User: A glutamate lies among the greasy side chains on one face of this glutathione transferase from Pentapetalae. How does a helical minibinder meet it?

Target: MAEQEKAVARFWAKFVEEKFTEVMRKVVFTKGEQQEKEVKEAKEAMEVLEGELKGKKFFGGDKIGLVDIVLGWISIWLEVMEETAGVRILDSEKCPWIHKWMHNFIDLSFVKENIPPRDKLVHYYQQIRQRVTSQ

Starting binder: QDLLDEFDFDDFNDDDDELIIEAIALAERMMRRFYDAIIDSTDDDELQEMSEEFLQSMYNNMKSLVKYIREQFQ

In silico complex, binder last:
């Protein structure tokens, strides 16, 4: 991979770690007006990632790359986080490439083999949300 | 148990291996940061136990991911 392509991949991986994941964490751990602010920022960050993904199967192109590995966790957790927090982060009309990408990623055999049962994921996030909303 | 300690990096032998190692380390750091924050924020044994279980599931996923990626680059 050329040095410029590596630099671009590292830039987007840093965006995922420092911006996107942090706002998603705040969506999980806040409520009320603060949570609404974080949801708006998460939606905006998702649209930025949509722009980078547009036209590609994976962020790495035809194969998974650095950004796919770093962001791939949302294919497992996002729907459960949205359901339990009562929010919508991924809008498939605004972010159709991310929506398709999530299905492509979760269909990889290694992902399917190691997904926790959905009811355990729901229970886990429900417990977190119950604590956040009761304070 | 650190996920990177479980891999034999001598088996990785090109520029793509460098990026894969970085991605795995970053993904591990992100997941650990999330789950450790939960574990540190509560005395709830069940929530702590579930967090540790999901961390272990993440480690197993990353082992399988490394195997999958090596097959794509060989």
């Amino acid at each position: 991979m050329a040095e410029q392509e590596k630099a671009v991949a590292r830039f987007w991986a840093k965006f995922v770690e420092e911006k996107f994941t942090e706002v998603m964490r705040k969506v999980v751990f806040t409520k009320g007006e603060q949570q609404e602010k974080e949801v708006k920022e998460a939606k905006e960050a998702m649209e930025v990632l949509e722009g980078e993904l547009k036209g590609k199967k994976f962020f790495g192109g035809d194969k998974i790359g650095l950004v796919d590995i770093v962001l791939g966790w949302i294919s497992i957790w996002l729907e459960v986080m949205e359901e339990t927090a009562g929010v919508r982060i991924l809008d498939s009309e605004k972010c159709p490439w991310i929506h398709k990408w999530m299905h492509n990623f979760i269909d990889l055999s290694f992902v399917k083999e190691n997904i926790p049962p959905r009811d355990k994921l729901v229970h886990y996030y429900q417990q977190i949300r119950q604590r956040v909303t009761s304070q | 148990q650190d996920l990177l300690d479980e891999f034999d990096f001598d088996d990785f032998n090109d520029d793509d291996d460098e990026l894969i190692i970085e991605a795995i380390a970053l993904a591990e750091r992100m997941m650990r940061r999330f789950y450790d924050a939960i574990i540190d924020s509560t005395d709830d044994d069940e929530l702590q136990e579930m967090s540790e279980e999901f961390l272990q599931s993440m480690y197993n996923n990353m082992k399988s991911l490394v195997k999958y990626i090596r097959e794509q680059f060989q």

Model: That is the target's Glu17, which pairs with the binder's Arg29 and Arg33. The binder's second and third helices also cover target hydrophobics such as Trp73, Phe110 and Tyr124. Every structure and outcome here is computed, with no experiment behind it.

User: Substituted residues are always the binder's, and their partners the target's. The first trial is Ser57→Tyr + Asn61→Tyr. Ser57 hydrogen-bonds to Asn114's backbone, and Asn61 rests against that residue. Is binding preserved, improved or reduced?

Model: Predicted binding improves, making this the working design. Tyr57 lies on Pro116 and Pro117, while Tyr61 reaches Ile76, Phe110, Val111 and Asn114. The rings probably bury nonpolar surface that the short side chains left open, though their shares cannot be separated.

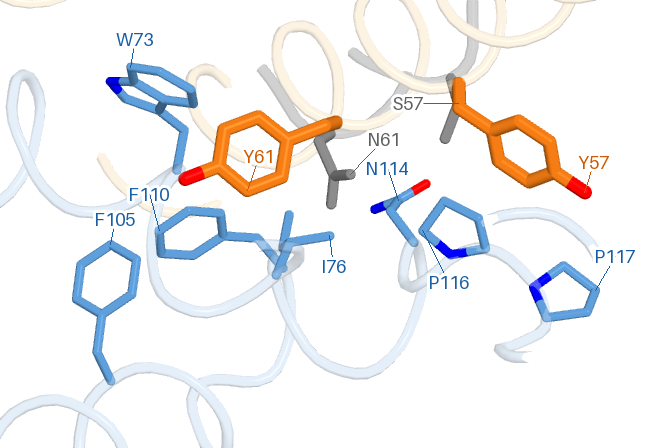
Asn61→Tyr and Ser57→Tyr near the target's Phe110, Asn114 and Pro116, with old side chains gray, new ones orange and target residues blue. Dashes in these pictures mark polar contacts in a single prediction; some don't hold up in repeat predictions, and the text doesn't count them.

User: Take Ile20→Val + Arg29→Asn + Leu47→Thr + Tyr57→Val. Ile20 grazes target Ile69, Arg29 pairs with Glu17, Leu47 touches Tyr124, and Tyr57 covers the prolines. Does affinity fall?

Model: Yes, predicted affinity drops sharply. Thr47 hydrogen-bonds to Arg131, but Val20 makes no steady contact, Asn29 loses the salt bridge and Val57 keeps only Pro116. The shorter side chains seem to give up too much together.

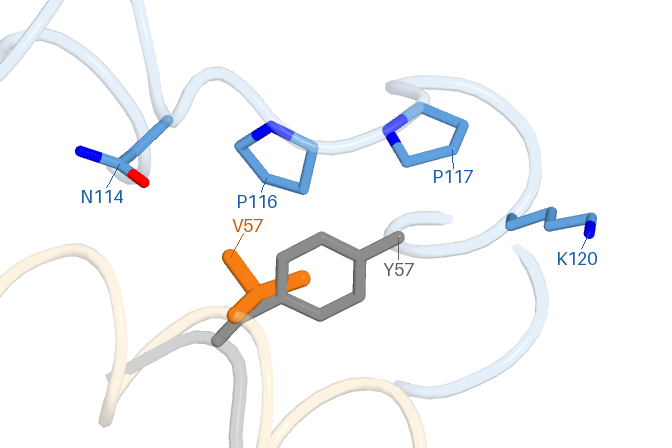
Tyr57→Val beside the target's Pro116 and Pro117.

User: In Ser41→Gly + Glu53→Gly + Asn60→Gln + Tyr68→Met, the old residues bond to Arg131 through the backbone, pair with Lys120, brush Asn114, and cover Ile64 and Phe110, respectively. How does recognition change?

Model: Modelled recognition worsens greatly, and the pose shifts. Met68 keeps its partners, but the others have no steady contact. Besides removing a salt bridge, the glycines may weaken the helices.

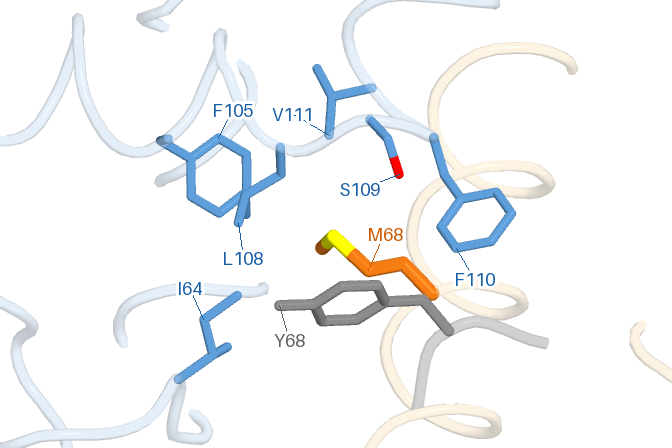
Tyr68→Met near the target's Ile64 and Phe110.

User: Next is Ile38→Leu + Leu47→Ile + Glu53→Gln + Tyr68→Leu. Ile38 touches Phe29, Tyr124 and Ile128; the others meet Tyr124, Lys120, and Ile64 with Phe110. Does the complex tighten or loosen?

Model: It loosens in the model. Leu38 and Ile47 both leave Tyr124, Gln53 loses the salt bridge, and Leu68 moves to Leu108. Shape may matter here as much as greasiness.

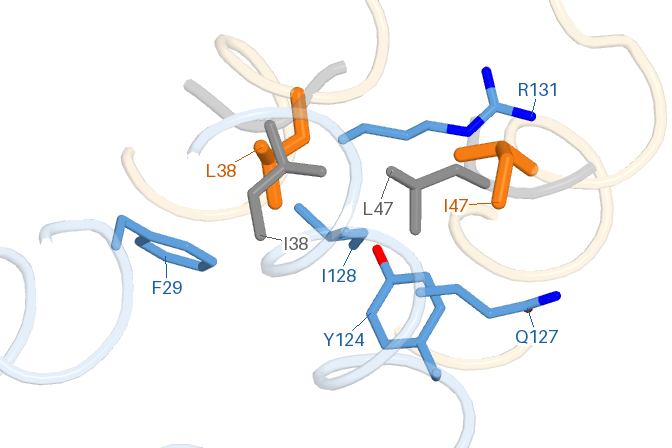
Ile38→Leu and Leu47→Ile around the target's Tyr124, Gln127 and Ile128.

User: Tyr35 leans on Tyr124, and Tyr57 on the prolines. Does Tyr35→Glu + Tyr57→Phe make the binder stick better?

Model: No, predicted binding is worse. Phe57 keeps both prolines and adds Ile115, whereas Glu35 has no steady partner. Trading a ring for a charge beside the target's aromatics is the likelier cost.

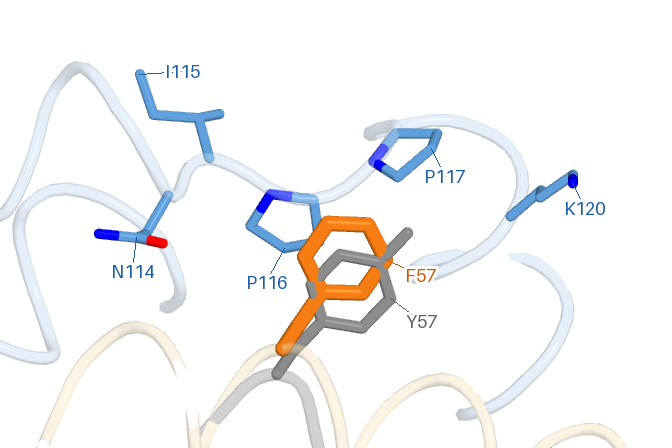
Tyr57→Phe by the target's Ile115, Pro116 and Pro117.

User: Consider Leu26→Glu + Ser51→Ile + Tyr57→Leu + Ser64→Tyr. Leu26 touches Ala13, Glu17 and Val70, Tyr57 covers the prolines, and the serines hydrogen-bond to Tyr124 and Asn114. Where does this land against the working design?

Model: Far below it, with no reliable binding position predicted. Contacts therefore cannot explain the result, but Glu26 might repel Glu17, and bulk replacing the serines might crowd the interface.

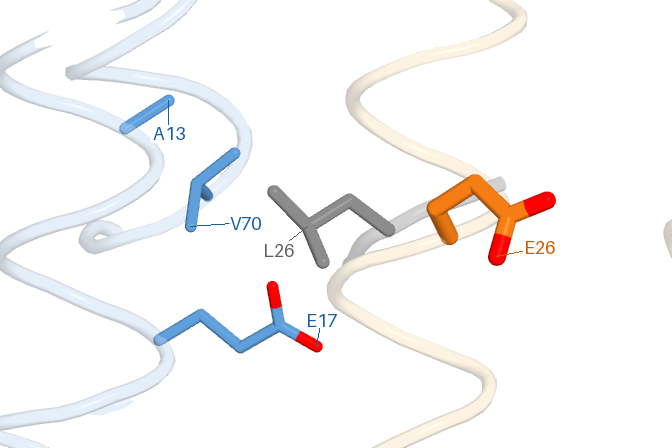
Leu26→Glu, overlaid on the earlier design's pose, near the target's Ala13, Glu17 and Val70.

User: Now Tyr35→Phe + Met50→Ser + Tyr57→Gln + Tyr61→Gln. Met50 spans His123, Tyr124 and Gln127, while the tyrosines sit on Tyr124, the prolines and the Phe110 patch. Is binding preserved, improved or reduced?

Model: It is predicted to be preserved, and the working design stays. Phe35 touches Trp77 and Tyr124, and Ser50 keeps Tyr124. Gln57 meets Pro116 and bonds to Asn114's backbone, while Gln61 retains Phe110 and Asn114. These contacts may offset the lost rings.

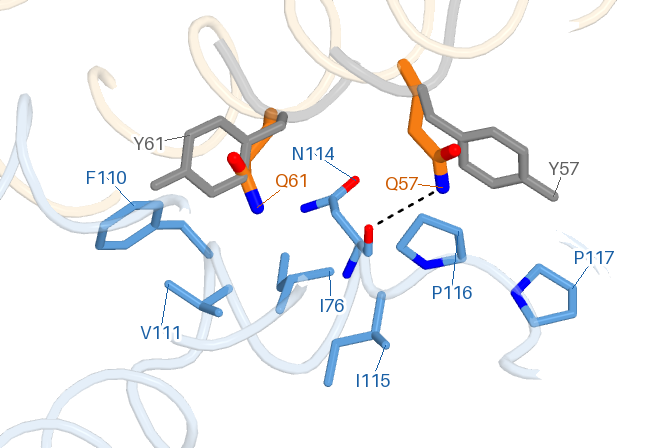
Tyr61→Gln and Tyr57→Gln near the target's Phe110, Asn114 and Pro116.

User: Glu22 pairs with Arg10, and Ser41's backbone bonds to Arg131. Does Glu22→Val + Ser41→Glu reduce affinity?

Model: Yes, computed affinity decreases. Val22 only brushes Leu66 and Glu41 only brushes Val132, so the lost links to the arginines are a plausible cause.

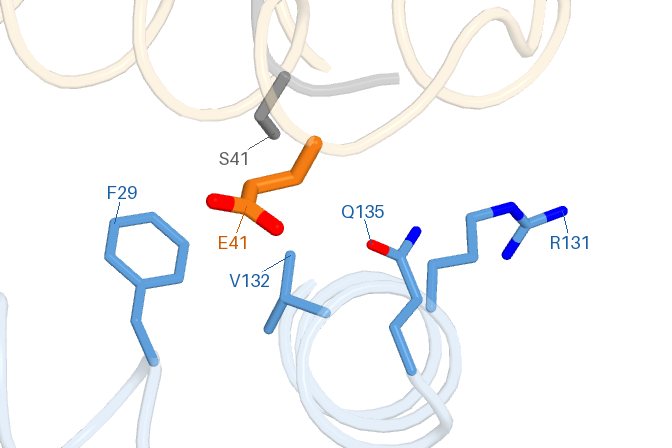
Ser41→Glu near the target's Arg131 and Val132.

User: Met30 lies against Glu17, Val70 and Trp73, and Leu65 against target Ile69 and Phe110. How does Met30→Arg + Leu65→Val alter recognition?

Model: Predicted recognition worsens, even though Arg30 pairs with Glu17 and bonds to Val70's backbone. Burying its charge may be costly, and Val65 no longer reaches Phe110.

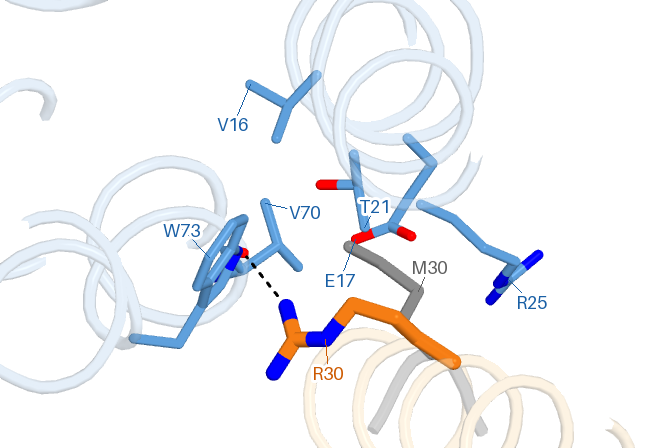
Met30→Arg among the target's Glu17, Thr21, Val70 and Trp73.

User: Ala23 sits on target Leu66 and Ile69, and Phe34 on Val28 and Tyr125. Does Ala23→Leu + Phe34→Met tighten or loosen the complex?

Model: The modelled complex loosens considerably. Leu23 keeps only Ile69, and Met34 moves to Phe29. Leucine may be too large for its spot, or methionine a poor replacement for the ring.

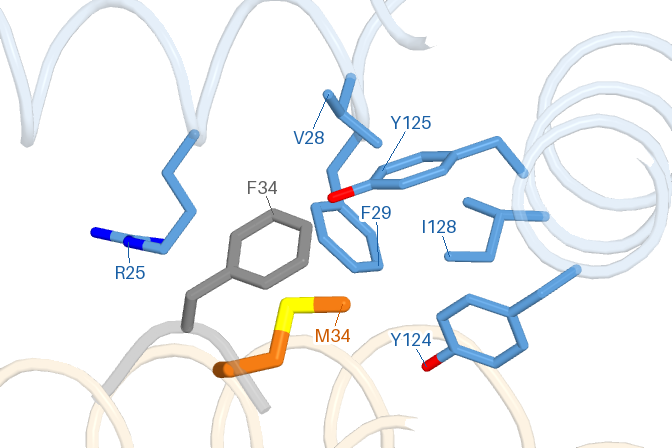
Phe34→Met near the target's Val28, Phe29 and Tyr125.

User: Try Asp16→Glu + Glu22→Asp + Phe54→Leu + Leu65→Phe. Asp16 bonds to Met1's backbone, Glu22 pairs with Arg10, Phe54 nestles among Pro116, Lys120, Leu121 and Tyr124, and Leu65 meets target Ile69 and Phe110. Does it stick better?

Model: No, it is expected to bind worse. Asp22 keeps the salt bridge and Phe65 adds Ile64, but Glu16 loses its bond and Leu54 leaves Lys120. Leucine perhaps underfills that pocket.

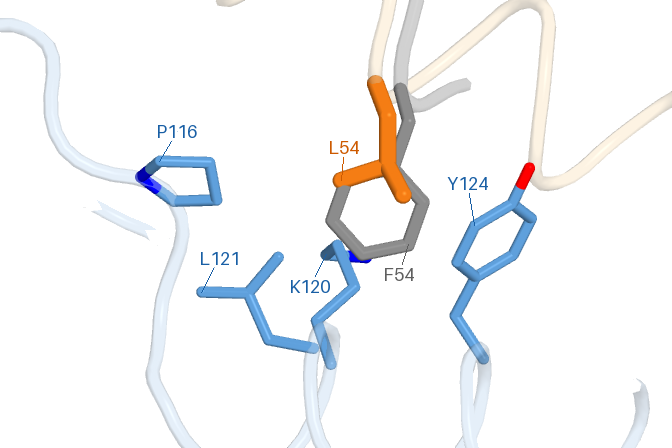
Phe54→Leu among the target's Pro116, Lys120, Leu121 and Tyr124.

User: With Tyr57 on the prolines and Asn60 grazing Asn114, where does Tyr57→Phe + Asn60→Lys land?

Model: On par in the predictions, and it is not carried forward. Phe57 covers both prolines and Lys120, while Lys60 remains peripheral. The hydroxyl seems dispensable, which points further toward Glu35 as the earlier liability.

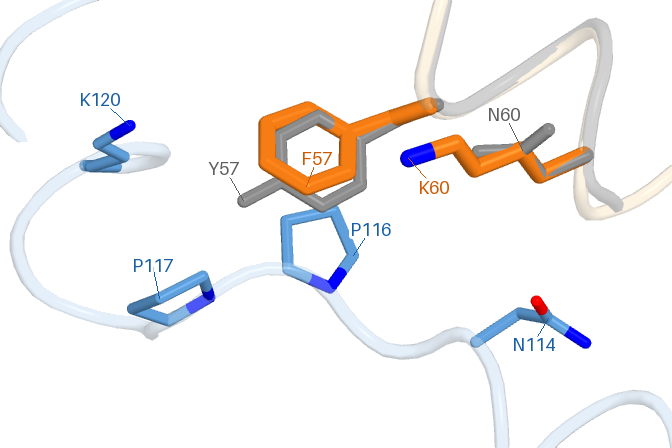
Tyr57→Phe and Asn60→Lys near the target's Asn114, Pro116 and Lys120.

User: Asp15 only skims Lys6, and Phe54 occupies the pocket by Leu121. Is binding preserved, improved or reduced after Asp15→Lys + Phe54→Trp?

Model: Preserved in the model, so the working design stands. Lys15 also just skims Lys6, and Trp54 trades Lys120 for Trp77. The pocket apparently accepts a larger ring.

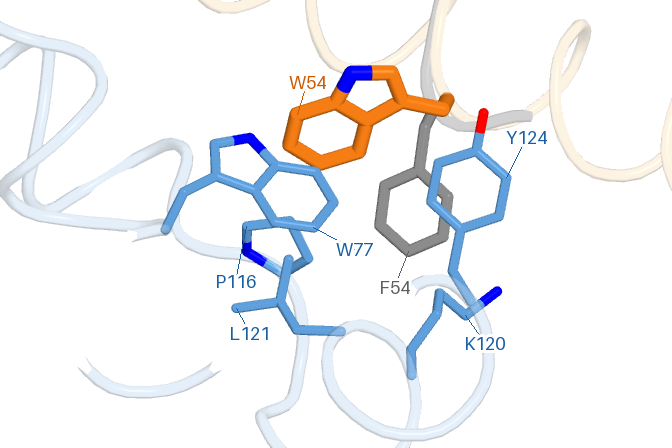
Phe54→Trp among the target's Trp77, Pro116, Leu121 and Tyr124.

User: In Tyr35→Asp + Phe54→Ile + Tyr61→Glu + Tyr68→Lys, the first two rings lean on Tyr124 and the last two on Phe110. Does affinity fall?

Model: Yes, predicted affinity falls steeply, and the binder finds no dependable placement. Stripping away rings while presenting charges to nonpolar surface probably undermines both patches.

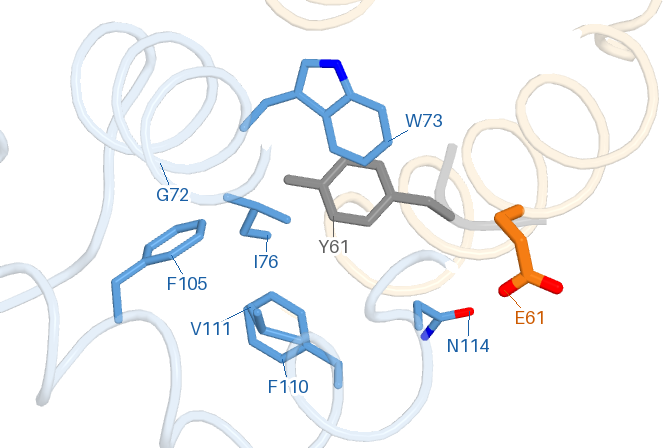
Tyr61→Glu near the target's Ile76, Phe110 and Val111.

User: What of Arg29→His + Met50→Ile + Ser64→Tyr + Ile69→Ser? Arg29 pairs with Glu17, Met50 spans His123, Tyr124 and Gln127, Ser64 touches Phe110 and bonds to Asn114, and binder Ile69 meets Ile64. How does recognition change?

Model: Computed recognition is much worse. His29 makes a hydrogen bond in place of the salt bridge, Ile50 keeps only Tyr124, Tyr64 loses the bond to Asn114, and Ser69 makes only glancing contact. The losses probably add up.

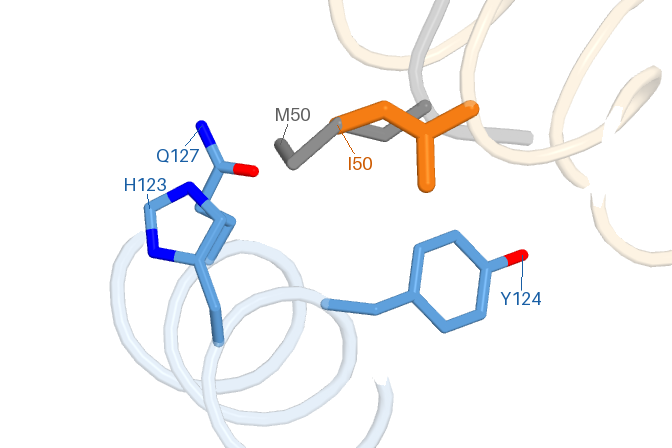
Met50→Ile beside the target's His123, Tyr124 and Gln127.

User: Take Glu22→Asp + Ala37→Tyr + Phe54→His + Ile69→Pro. Glu22 pairs with Arg10, Ala37 has no steady partner, Phe54 fills its pocket, and binder Ile69 meets Ile64. Tighter or looser?

Model: Much looser in the model. Asp22 keeps Arg10, Tyr37 finds Phe29, and His54 hydrogen-bonds to Trp77 and Tyr125 but leaves Pro116 and Leu121. Pro69 loses contact and may distort the helix.

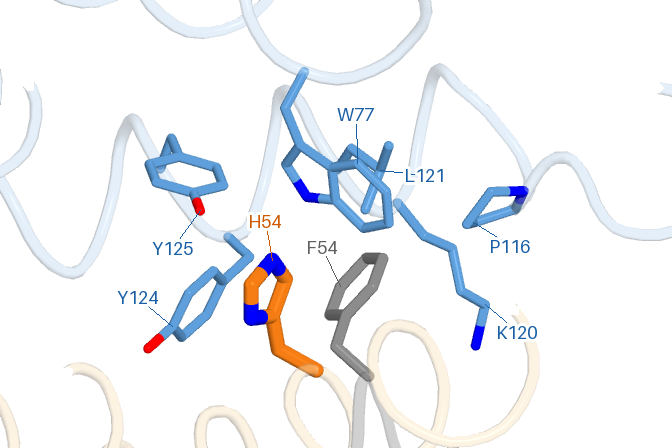
Phe54→His near the target's Trp77, Tyr124 and Tyr125.

User: Now Leu26→Lys + Ala37→Glu + Tyr59→Glu + Ile69→Leu. Leu26 touches Ala13, Glu17 and Val70, Ala37 and Tyr59 lack steady partners, and binder Ile69 meets Ile64. Does it stick better?

Model: Yes, predicted binding improves, and this becomes the working design. Lys26 pairs with Glu17 while still touching Val70, Glu37 pairs with Arg25, and Leu69 adds target Ile69. Glu59 stays free. Matching charges while keeping the packing likely helps, though no substitution is isolated.

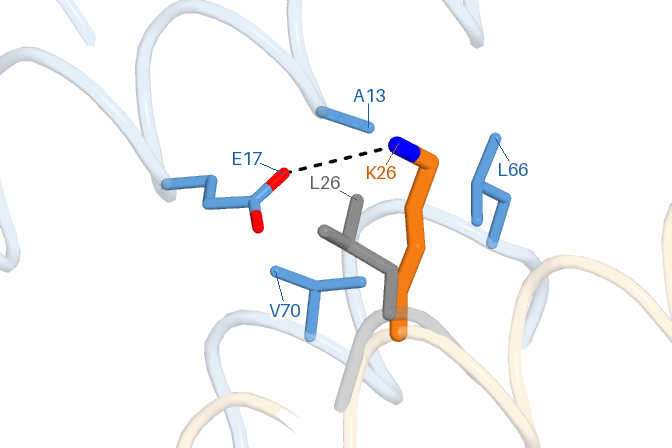
Leu26→Lys beside the target's Glu17 and Val70.

User: Consider Glu22→Gln + Met30→Tyr + Glu46→Pro + Leu47→Phe. Glu22 pairs with Arg10, Met30 touches Glu17, Thr21 and Val70, Glu46 grazes His123, and Leu47 meets Tyr124 and Arg131. Where does it land?

Model: Below the working design in the predictions. Gln22 trades Arg10 for Leu66, Tyr30 leaves Val70, Pro46 has no steady partner, and Phe47 only skims Tyr124. The lost salt bridge and poorly fitting rings may both contribute.

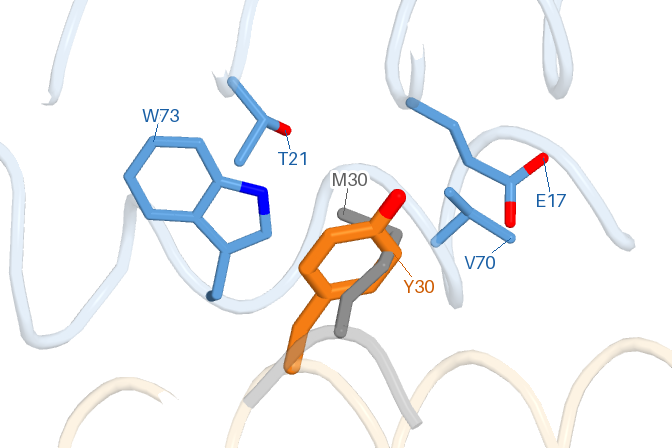
Met30→Tyr near the target's Glu17, Thr21 and Val70.

User: Which design is best overall?

Model: The one carrying Ser57→Tyr + Asn61→Tyr and Leu26→Lys + Ala37→Glu + Tyr59→Glu + Ile69→Leu. Its interface is confidently modelled and predicted to be far better than the starting one.

Final binder: QDLLDEFDFDDFNDDDDELIIEAIAKAERMMRRFYDEIIDSTDDDELQEMSEEFLQYMENYMKSLVKYLREQFQ

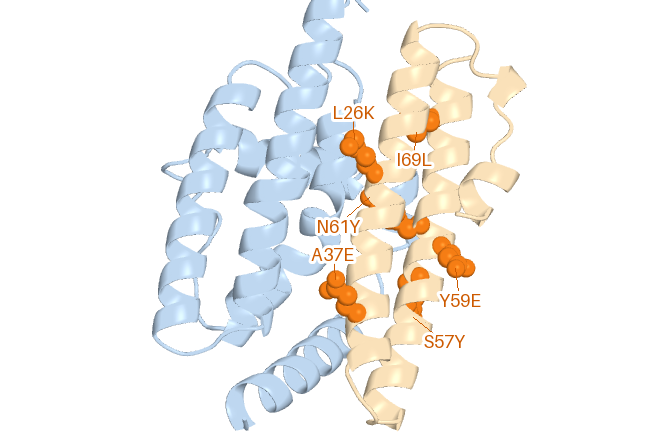
The final complex, with the target pale blue, the binder pale orange and the changed side chains as orange spheres.

User: What does this target want from a binder?

Model: The predictions favor a nonpolar core flanked by matched charges, though grouped substitutions leave each position's role an inference.

In the core, they favor rings at binder positions 34, 35 and 54, against the target's Phe29, Trp77 and Tyr124. Tyrosines at 57 and 61 suit the target's prolines and Phe110 patch, although glutamines are tolerated in one combination. The binder's Met30, Ile38, Leu47, Leu65, Tyr68 and Leu69 complete the packing, with small residues at 23, 51 and 64.

Around it, they favor positive side chains at binder positions 26 and 29 for target Glu17, and glutamates at 22, 37 and 53 for target Arg10, Arg25 and Lys120. They disfavor acids at binder positions 26, 35 and 61, bulk at the small positions, and glycine or proline within the helices.